A minibinder for an LGFP repeat-containing protein

The binder covers the opening strands of its target, a nearby helix and the loops around them, a surface that offers exposed backbone and several aromatic side chains. The target is an LGFP repeat-containing protein from Brevibacterium, possibly just one domain of it. All structures and outcomes here come from prediction, and none from experiment.

Target sequence: MSGIISYSAGTGAWSIYGPIGRAWKADGWERSAARLPTSNQDCGLIRGGCYQKFEGGSMHWTQSTGAHFTQGRIQRAWRTQGYERGRLGYPTSDEYSSGANKRQNYEGGYILWSSKAGARIFYS

Starting binder, 87 residues: MLFYLIIIKPSKKPPYPVFDENNPFIADPEINEVVKEVGKEYLELLKKSKKKSKEELFKELLKLLKKRFKEKGIKVEIHVILSFEDN

A model of the two together, with the target as the first chain:
């Protein structure tokens, strides 16, 4: 057992651990879309969830959903719905291409985004 | 821009194989608590350090880590893994 710190002069020193830390490593550390962490992990979210902020977005985890990165226009749409406290709940997939759209799935639905249509939220 | 991973290990060689070998992200609770508090404290130091060099800022982080572990009576080894930007 150990402690791991992500450090840069521009972003600070932040703890890396657990499933979020593993996902960040698997995505390629600082070379991933997340880039560097900007906060410690906060595990005080509803339904036992944790999240950690990164330069590129945020990663959220629960035992049932796994760790998934949210960013950009889809994350902003999720924010308008109240993040994990809203009807969509936590992300259940990474962002992926779905036809002409980017799509991300959530416990309560999904979000589509394209430059022509903007973000569209669909509840299940 | 310099990026480091800093690995904090207990100084005693573990007498036990206490970790999932495929999951090195199992945090020691006592070490992780200090690390999290140091990160928050260090953020405040960064706000006050507008004219310090990157090297001075990094040395301050290491000094703060050593100080806080010493205050808690936790003996650790600190290992720094340099990013590729320095090469």
């Amino acid at each position: 057992m150990s402690g791991i710190i992500s450090y840069s002069a521009g972003t600070g020193a932040w703890s890396i651990y657990g499933p979020i830390g593993r996902a960040w490593k698997a995505d390629g550390w600082e070379r991933s879309a997340a880039r560097l962490p900007t906060s410690n992990q906060d595990c005080g979210l509803i339904r036992g969830g944790c999240y950690q902020k990164f330069e590129g977005g945020s990663m959220h985890w629960t035992q049932s959903t796994g760790a998934h990165f949210t960013q950009g226009r889809i994350q902003r749409a999720w924010r308008t719905q109240g993040y994990e406290r809203g009807r969509l709940g936590y992300p259940t997939s990474d962002e992926y291409s779905s036809g002409a759209n980017k799509r991300q799935n959530y416990e309560g639905g999904y979000i589509l985004w394209s430059s022509k249509a903007g973000a569209r939220i669909f509840y299940s | 821009m310099l990026f480091y991973l800093i690995i904090i290990k207990p100084s005693k060689k573990p007498p036990y194989p206490v970790f999932d070998e495929n999951n090195p992200f199992i945090a020691d609770p006592e070490i992780n608590e200090v690390v999290k508090e140091v990160g928050k404290e260090y953020l405040e130091l960064l706000k006050k350090s507008k004219k310090k060099s990157k090297e001075e800022l990094f040395k301050e982080l290491l000094k703060l880590l050593k100080k806080r572990f010493k205050e808690k009576g936790i003996k650790v080894e600190i290992h720094v893994i340099l990013s590729f930007e320095d090469n």

The binder's first strand pairs with the target's backbone, a long loop reaches the target's helix, and two helices lie alongside. Each variant is made from the working design, the best so far, which is initially the starting binder. Residues belong to the binder unless marked as the target's.

1. I8→L + L57→N. I8, in the first strand, pairs its backbone with target G3 and rests on target G3 and I5; L57, in the second helix, grazes target Y7. Benchmarked against the working design, the variant ranks far lower for predicted binding. No reliable placement emerges. Leucine favors strands less than isoleucine does, and polar asparagine may loosen the helix's packing, so either could be responsible.

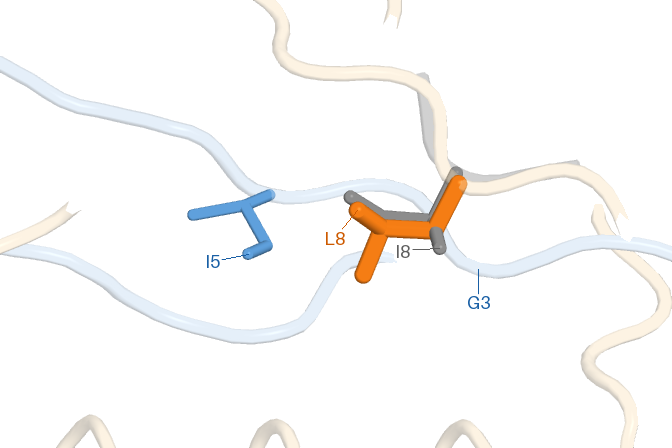
I8→L near target G3 and I5, with the old side chain gray, the new one orange and target residues blue. Dashes in these pictures mark polar contacts in a single prediction; the text goes by what most predictions agree on, which may be fewer bonds.

2. I26→P + L65→Q. Loop residue I26 lies against target M1, and L65, in the second helix, against target I5. With these replacements, the binder is predicted to hold the target much more loosely. Its position becomes uncertain. Proline restricts the loop and removes a backbone NH, while glutamine brings a polar group to a greasy contact; both are plausible costs.

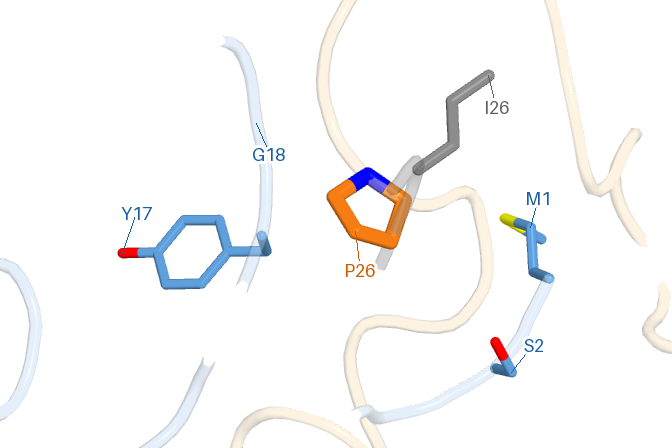
I26→P, overlaid on the earlier pose, with target M1, S2, Y17 and G18.

3. I8→N + K9→Y. I8 sits on target G3 and I5, while its strand neighbor K9 has no lasting contact. The pair likely disfavors complex formation strongly, by prediction. The model cannot dock it convincingly. With both leucine and asparagine faring badly, position 8 may need isoleucine's branched, nonpolar shape, though neither is tested alone.

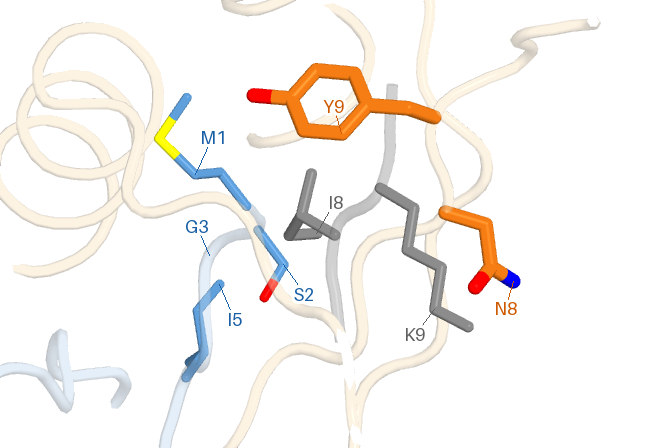
I8→N + K9→Y, overlaid on the earlier pose, with target M1, S2, G3 and I5.

4. L5→F + L65→F + I81→L. L5, in the first strand, touches target W29, and L65 touches target I5; I81, in the second strand, makes no stable contact. Predicted affinity stands far below that of the working design. No dependable complex forms in the model. All three stay hydrophobic, which suggests a problem of shape, perhaps crowding by the rings.

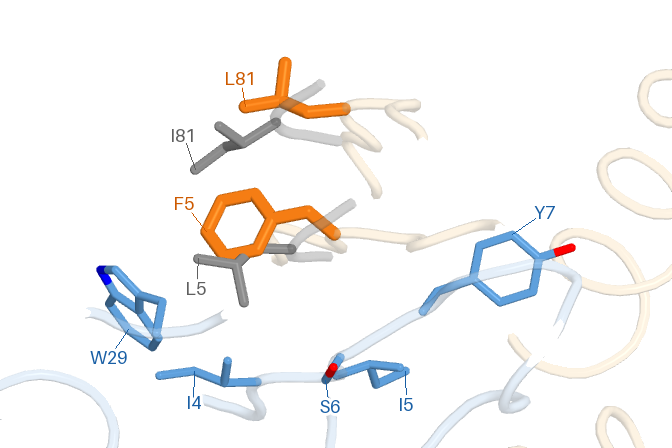
L5→F + I81→L, overlaid on the earlier pose, with target I4, I5, S6, Y7 and W29.

5. F25→Y + L43→G. Loop residue F25 nestles among target I4, I16, Y17, G18, G21, R22, K25 and W29, and bonds to the target G18 backbone. L43, in the first helix, meets target W14. The variant is predicted to leave the binder far less able to bind. Its placement is unresolved. The pocket may lack room for a hydroxyl, and glycine both deletes a contacting side chain and tends to destabilize helices.

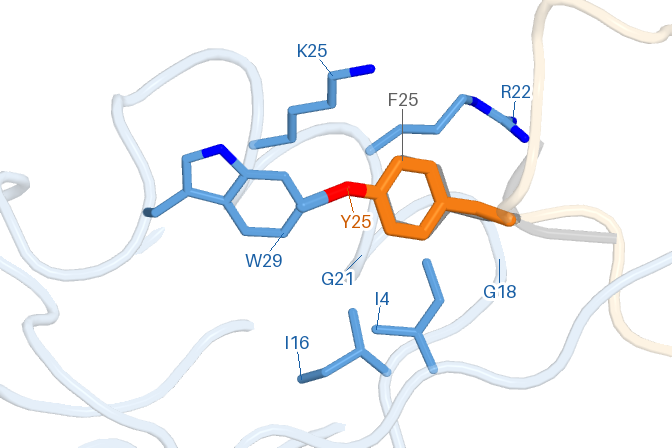
F25→Y with target I4, I16, G18, G21, R22, K25 and W29.

6. L2→K + F3→I. Just ahead of the first strand, L2 brushes target Y7 and S8, and F3 spans target S6, W24, E30 and L36. Against the working design, the variant ranks far lower for computed binding. K2 keeps the faint contacts, but I3 reaches only target E30 and L36. Losing the ring's contact with the tryptophan is a likely cause, though the lysine may contribute.

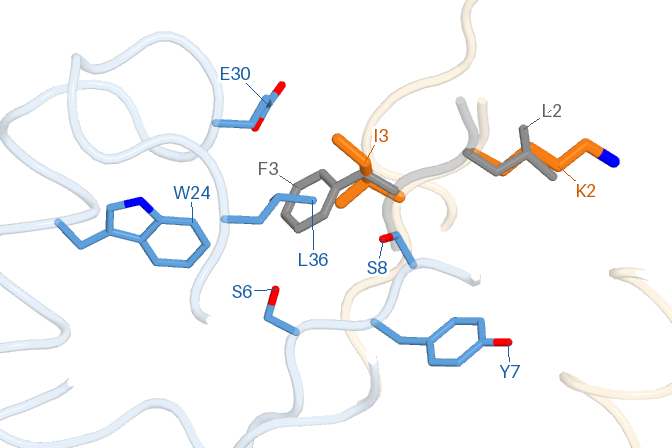
L2→K + F3→I with target S6, Y7, S8, W24, E30 and L36.

7. M1→L + P24→L + E85→R. M1 and E85, near the chain ends, have no persistent contacts, and loop residue P24 skims target S2 and I4. With these replacements, the binder is expected to bind more tightly, and this becomes the working design. L24 makes a backbone hydrogen bond to target S2 and leans on target I4; R85 meets target E30, while L1 stays clear. D28 also settles against target S2, and I7 loses target I4. Replacing proline frees a backbone NH, and arginine complements the target's glutamate, so either may help.

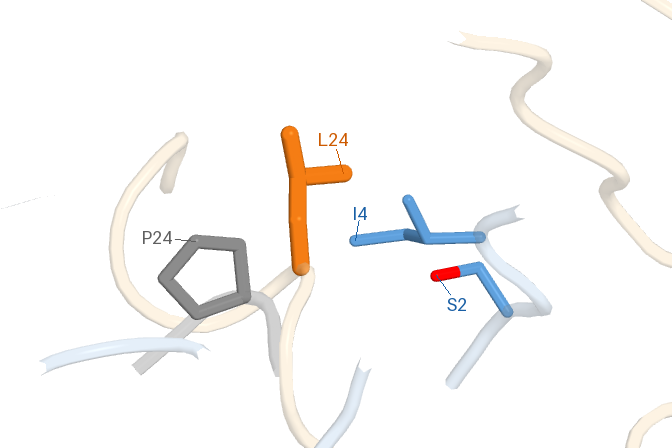
P24→L with target S2 and I4.

8. L5→F + K36→R + K54→E. L5 rests on target W29. K36, in the first helix, touches target N40 and bonds to it through the backbone; K54, in the second, touches target A9. Prediction suggests that the trio strongly disfavors complex formation. Yet these contacts persist, F5 adds target W24, and R36 adds hydrogen bonds to target Y17 and the target Q41 backbone. The contacts do not explain the loss, a reminder that more of them need not mean a better fit.

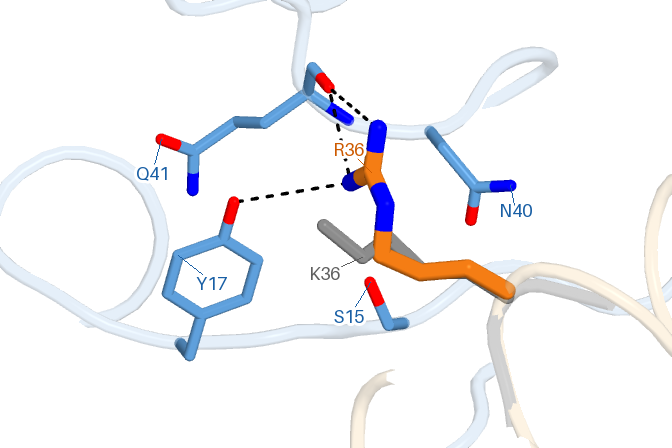
K36→R with target S15, Y17, N40 and Q41.

9. N23→D + K36→E. Loop residue N23 now has no regular partner, and K36 holds target N40. Predicted affinity stands above that of the working design, and both replacements are carried forward. D23 only grazes target M1 and S2, and E36 keeps the same contacts as lysine. With so little structural difference, the cause is unclear; the added negative charge may suit a target surface that includes R22 and K25.

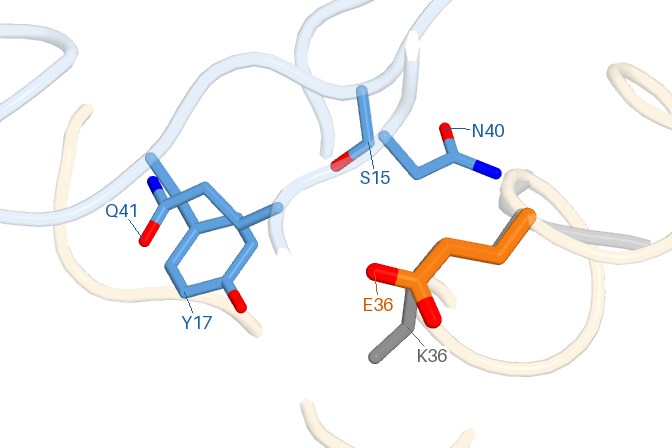
K36→E with target S15, Y17, N40 and Q41.

10. L2→V + A27→I + E30→K. L2 lightly touches target Y7 and S8, loop residue A27 sits on target Y17, and E30, in the first helix, has no settled contact. The variant is expected to be far less able to bind. V2 and K30 alter no contacts of their own, but I27 leaves target Y17 and merely brushes target I16. N32 also loses target Y17, and D28 its packing on target M1. The branched isoleucine may be displacing the loop.

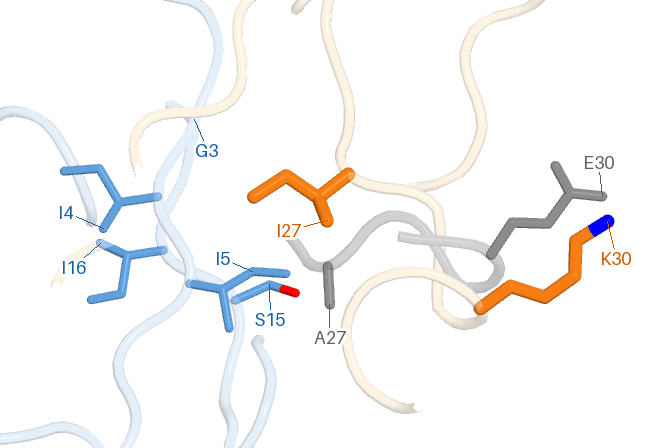
A27→I + E30→K, with the old binder overlaid on the new pose, near target G3, I4, I5, S15 and I16.

11. A27→R + N32→Q + N87→P. A27 and first-helix residue N32 both touch target Y17, and N32 hydrogen-bonds to target S15; terminal N87 skims target R31. Benchmarked against the working design, the variant ranks lower for predicted binding. R27 and Q32 preserve their contacts, but P87 loses its light touch and E36 its backbone bond to target N40. The longer side chains may nudge the helix away.

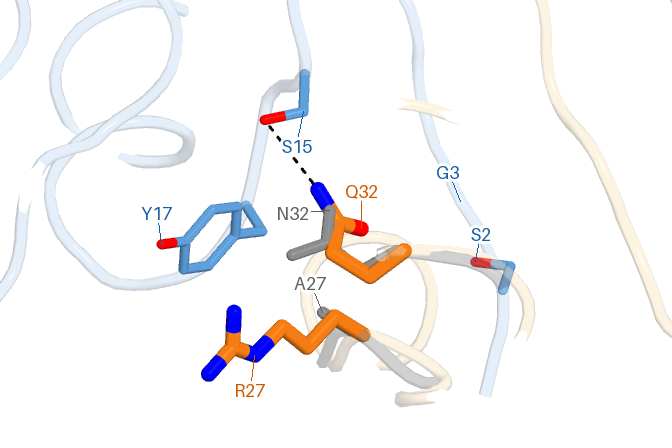
A27→R + N32→Q with target S2, G3, S15 and Y17.

12. L5→F + I6→L. L5 contacts target W29, while I6 lies on target I5 and pairs with its backbone. So altered, the binder is predicted to bind much more loosely. The model finds no trustworthy arrangement. Both replacements reshape the paired strand and may disturb its fit. F5 has now appeared in three much poorer variants, always with other replacements.

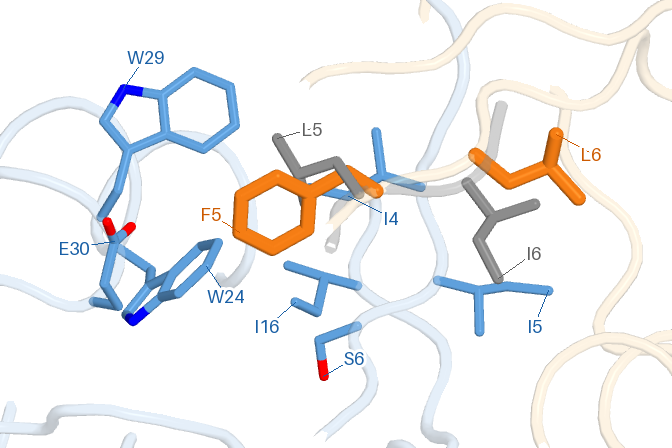
L5→F + I6→L with target I4, I5, S6, I16, W24, W29 and E30.

13. Y4→L + A27→I. Strand residue Y4 packs with target Y7 and pairs with its backbone, and A27 sits on target Y17. In the model, the pair likely disfavors complex formation by a wide margin. Where the binder sits is left in doubt. Leucine gives up an aromatic contact, and isoleucine may again fit the loop poorly.

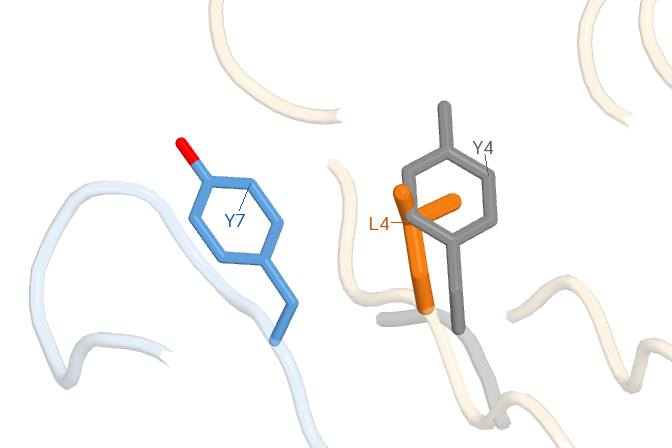
Y4→L with target Y7.

14. Y4→L + I6→L + P10→K. Y4 and I6 pair with target Y7 and I5, and P10, further along the strand, grazes target M1. Computed affinity stands far below that of the working design. The binder shifts and both pairings disappear: L4 lands on target I4, S6 and W29, L6 only skims target S2, G3 and I4, and K10 has no fixed partner. I8 loses its packing on target G3, I26 its packing on target M1, and E36 its bond to target N40. The original side chains probably help keep the strands aligned.

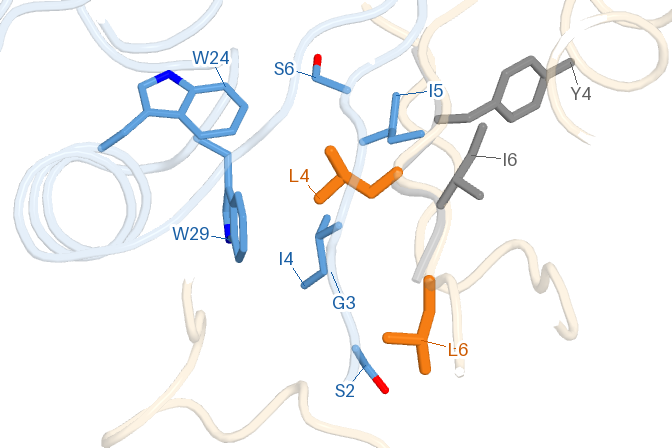
Y4→L + I6→L with target S2, G3, I4, I5, S6, W24 and W29.

15. L24→K + I26→V. Both loop residues now bond through their backbones to target S2, and I26 also covers target M1. The variant is predicted to be far less able to bind. No well-defined complex results. Both new residues could still make backbone bonds, so the cost may lie in the added charge or the smaller hydrophobic side chain.

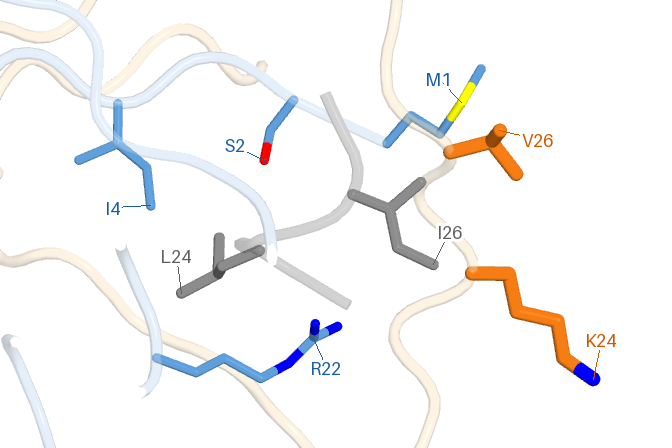
L24→K + I26→V, overlaid on the earlier pose, with target M1, S2, I4 and R22.

16. K9→F + A27→I + E36→K. K9 brushes target S2, A27 rests on target Y17, and E36 holds target N40. Against the working design, the variant ranks far lower for predicted binding. Its docking is uncertain. Earlier designs dock with K36, so suspicion falls more on the recurring I27 or on the ring at position 9.

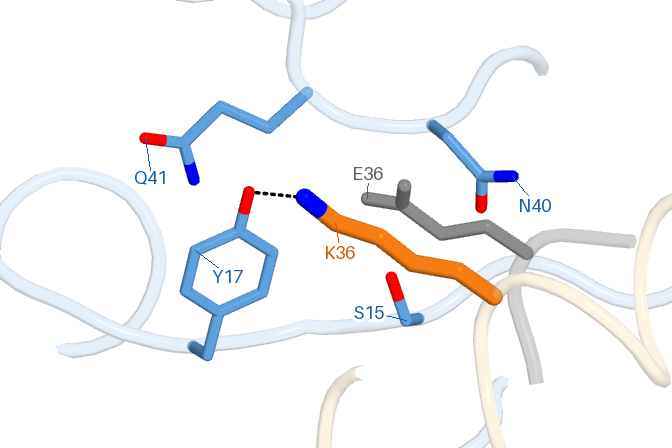
E36→K with target S15, Y17, N40 and Q41.

The best design overall is variant 9, which carries M1→L + N23→D + P24→L + K36→E + E85→R. Its interface is modelled with confidence, and its predicted binding is far better than that of the starting binder.

Final binder: LLFYLIIIKPSKKPPYPVFDENDLFIADPEINEVVEEVGKEYLELLKKSKKKSKEELFKELLKLLKKRFKEKGIKVEIHVILSFRDN

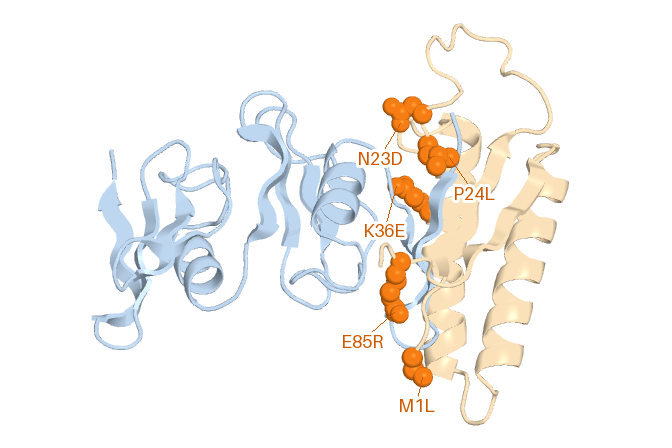
The final complex, with the target pale blue, the binder pale orange and side chains that differ from the start as orange spheres.

The predictions favor a strand whose Y4, I6 and I8 pair with target Y7, I5 and G3, with an aromatic side chain at 4 and branched hydrophobic ones at 6 and 8. Alongside, they favor the F3 ring on target W24 and L5 on target W29. In the loop, they favor F25 in its pocket, L24 and I26 with backbones free to bond to target S2, and a small A27 against target Y17. The helices complete the interface with polar N32 at target S15, E36 at target N40, Y42 and F58 on target Y7, and nonpolar L43 and L65 on target W14 and I5. Acidic residues at 23 and 36 are favored as a pair.

The predictions argue against leucine at 4, 6 or 8, phenylalanine at 5, isoleucine at 27, and loss of the ring at 3. Every variant combines replacements, so each single preference remains an inference, but together they suggest that hydrophobic side chains here are not interchangeable and must match the target's shape.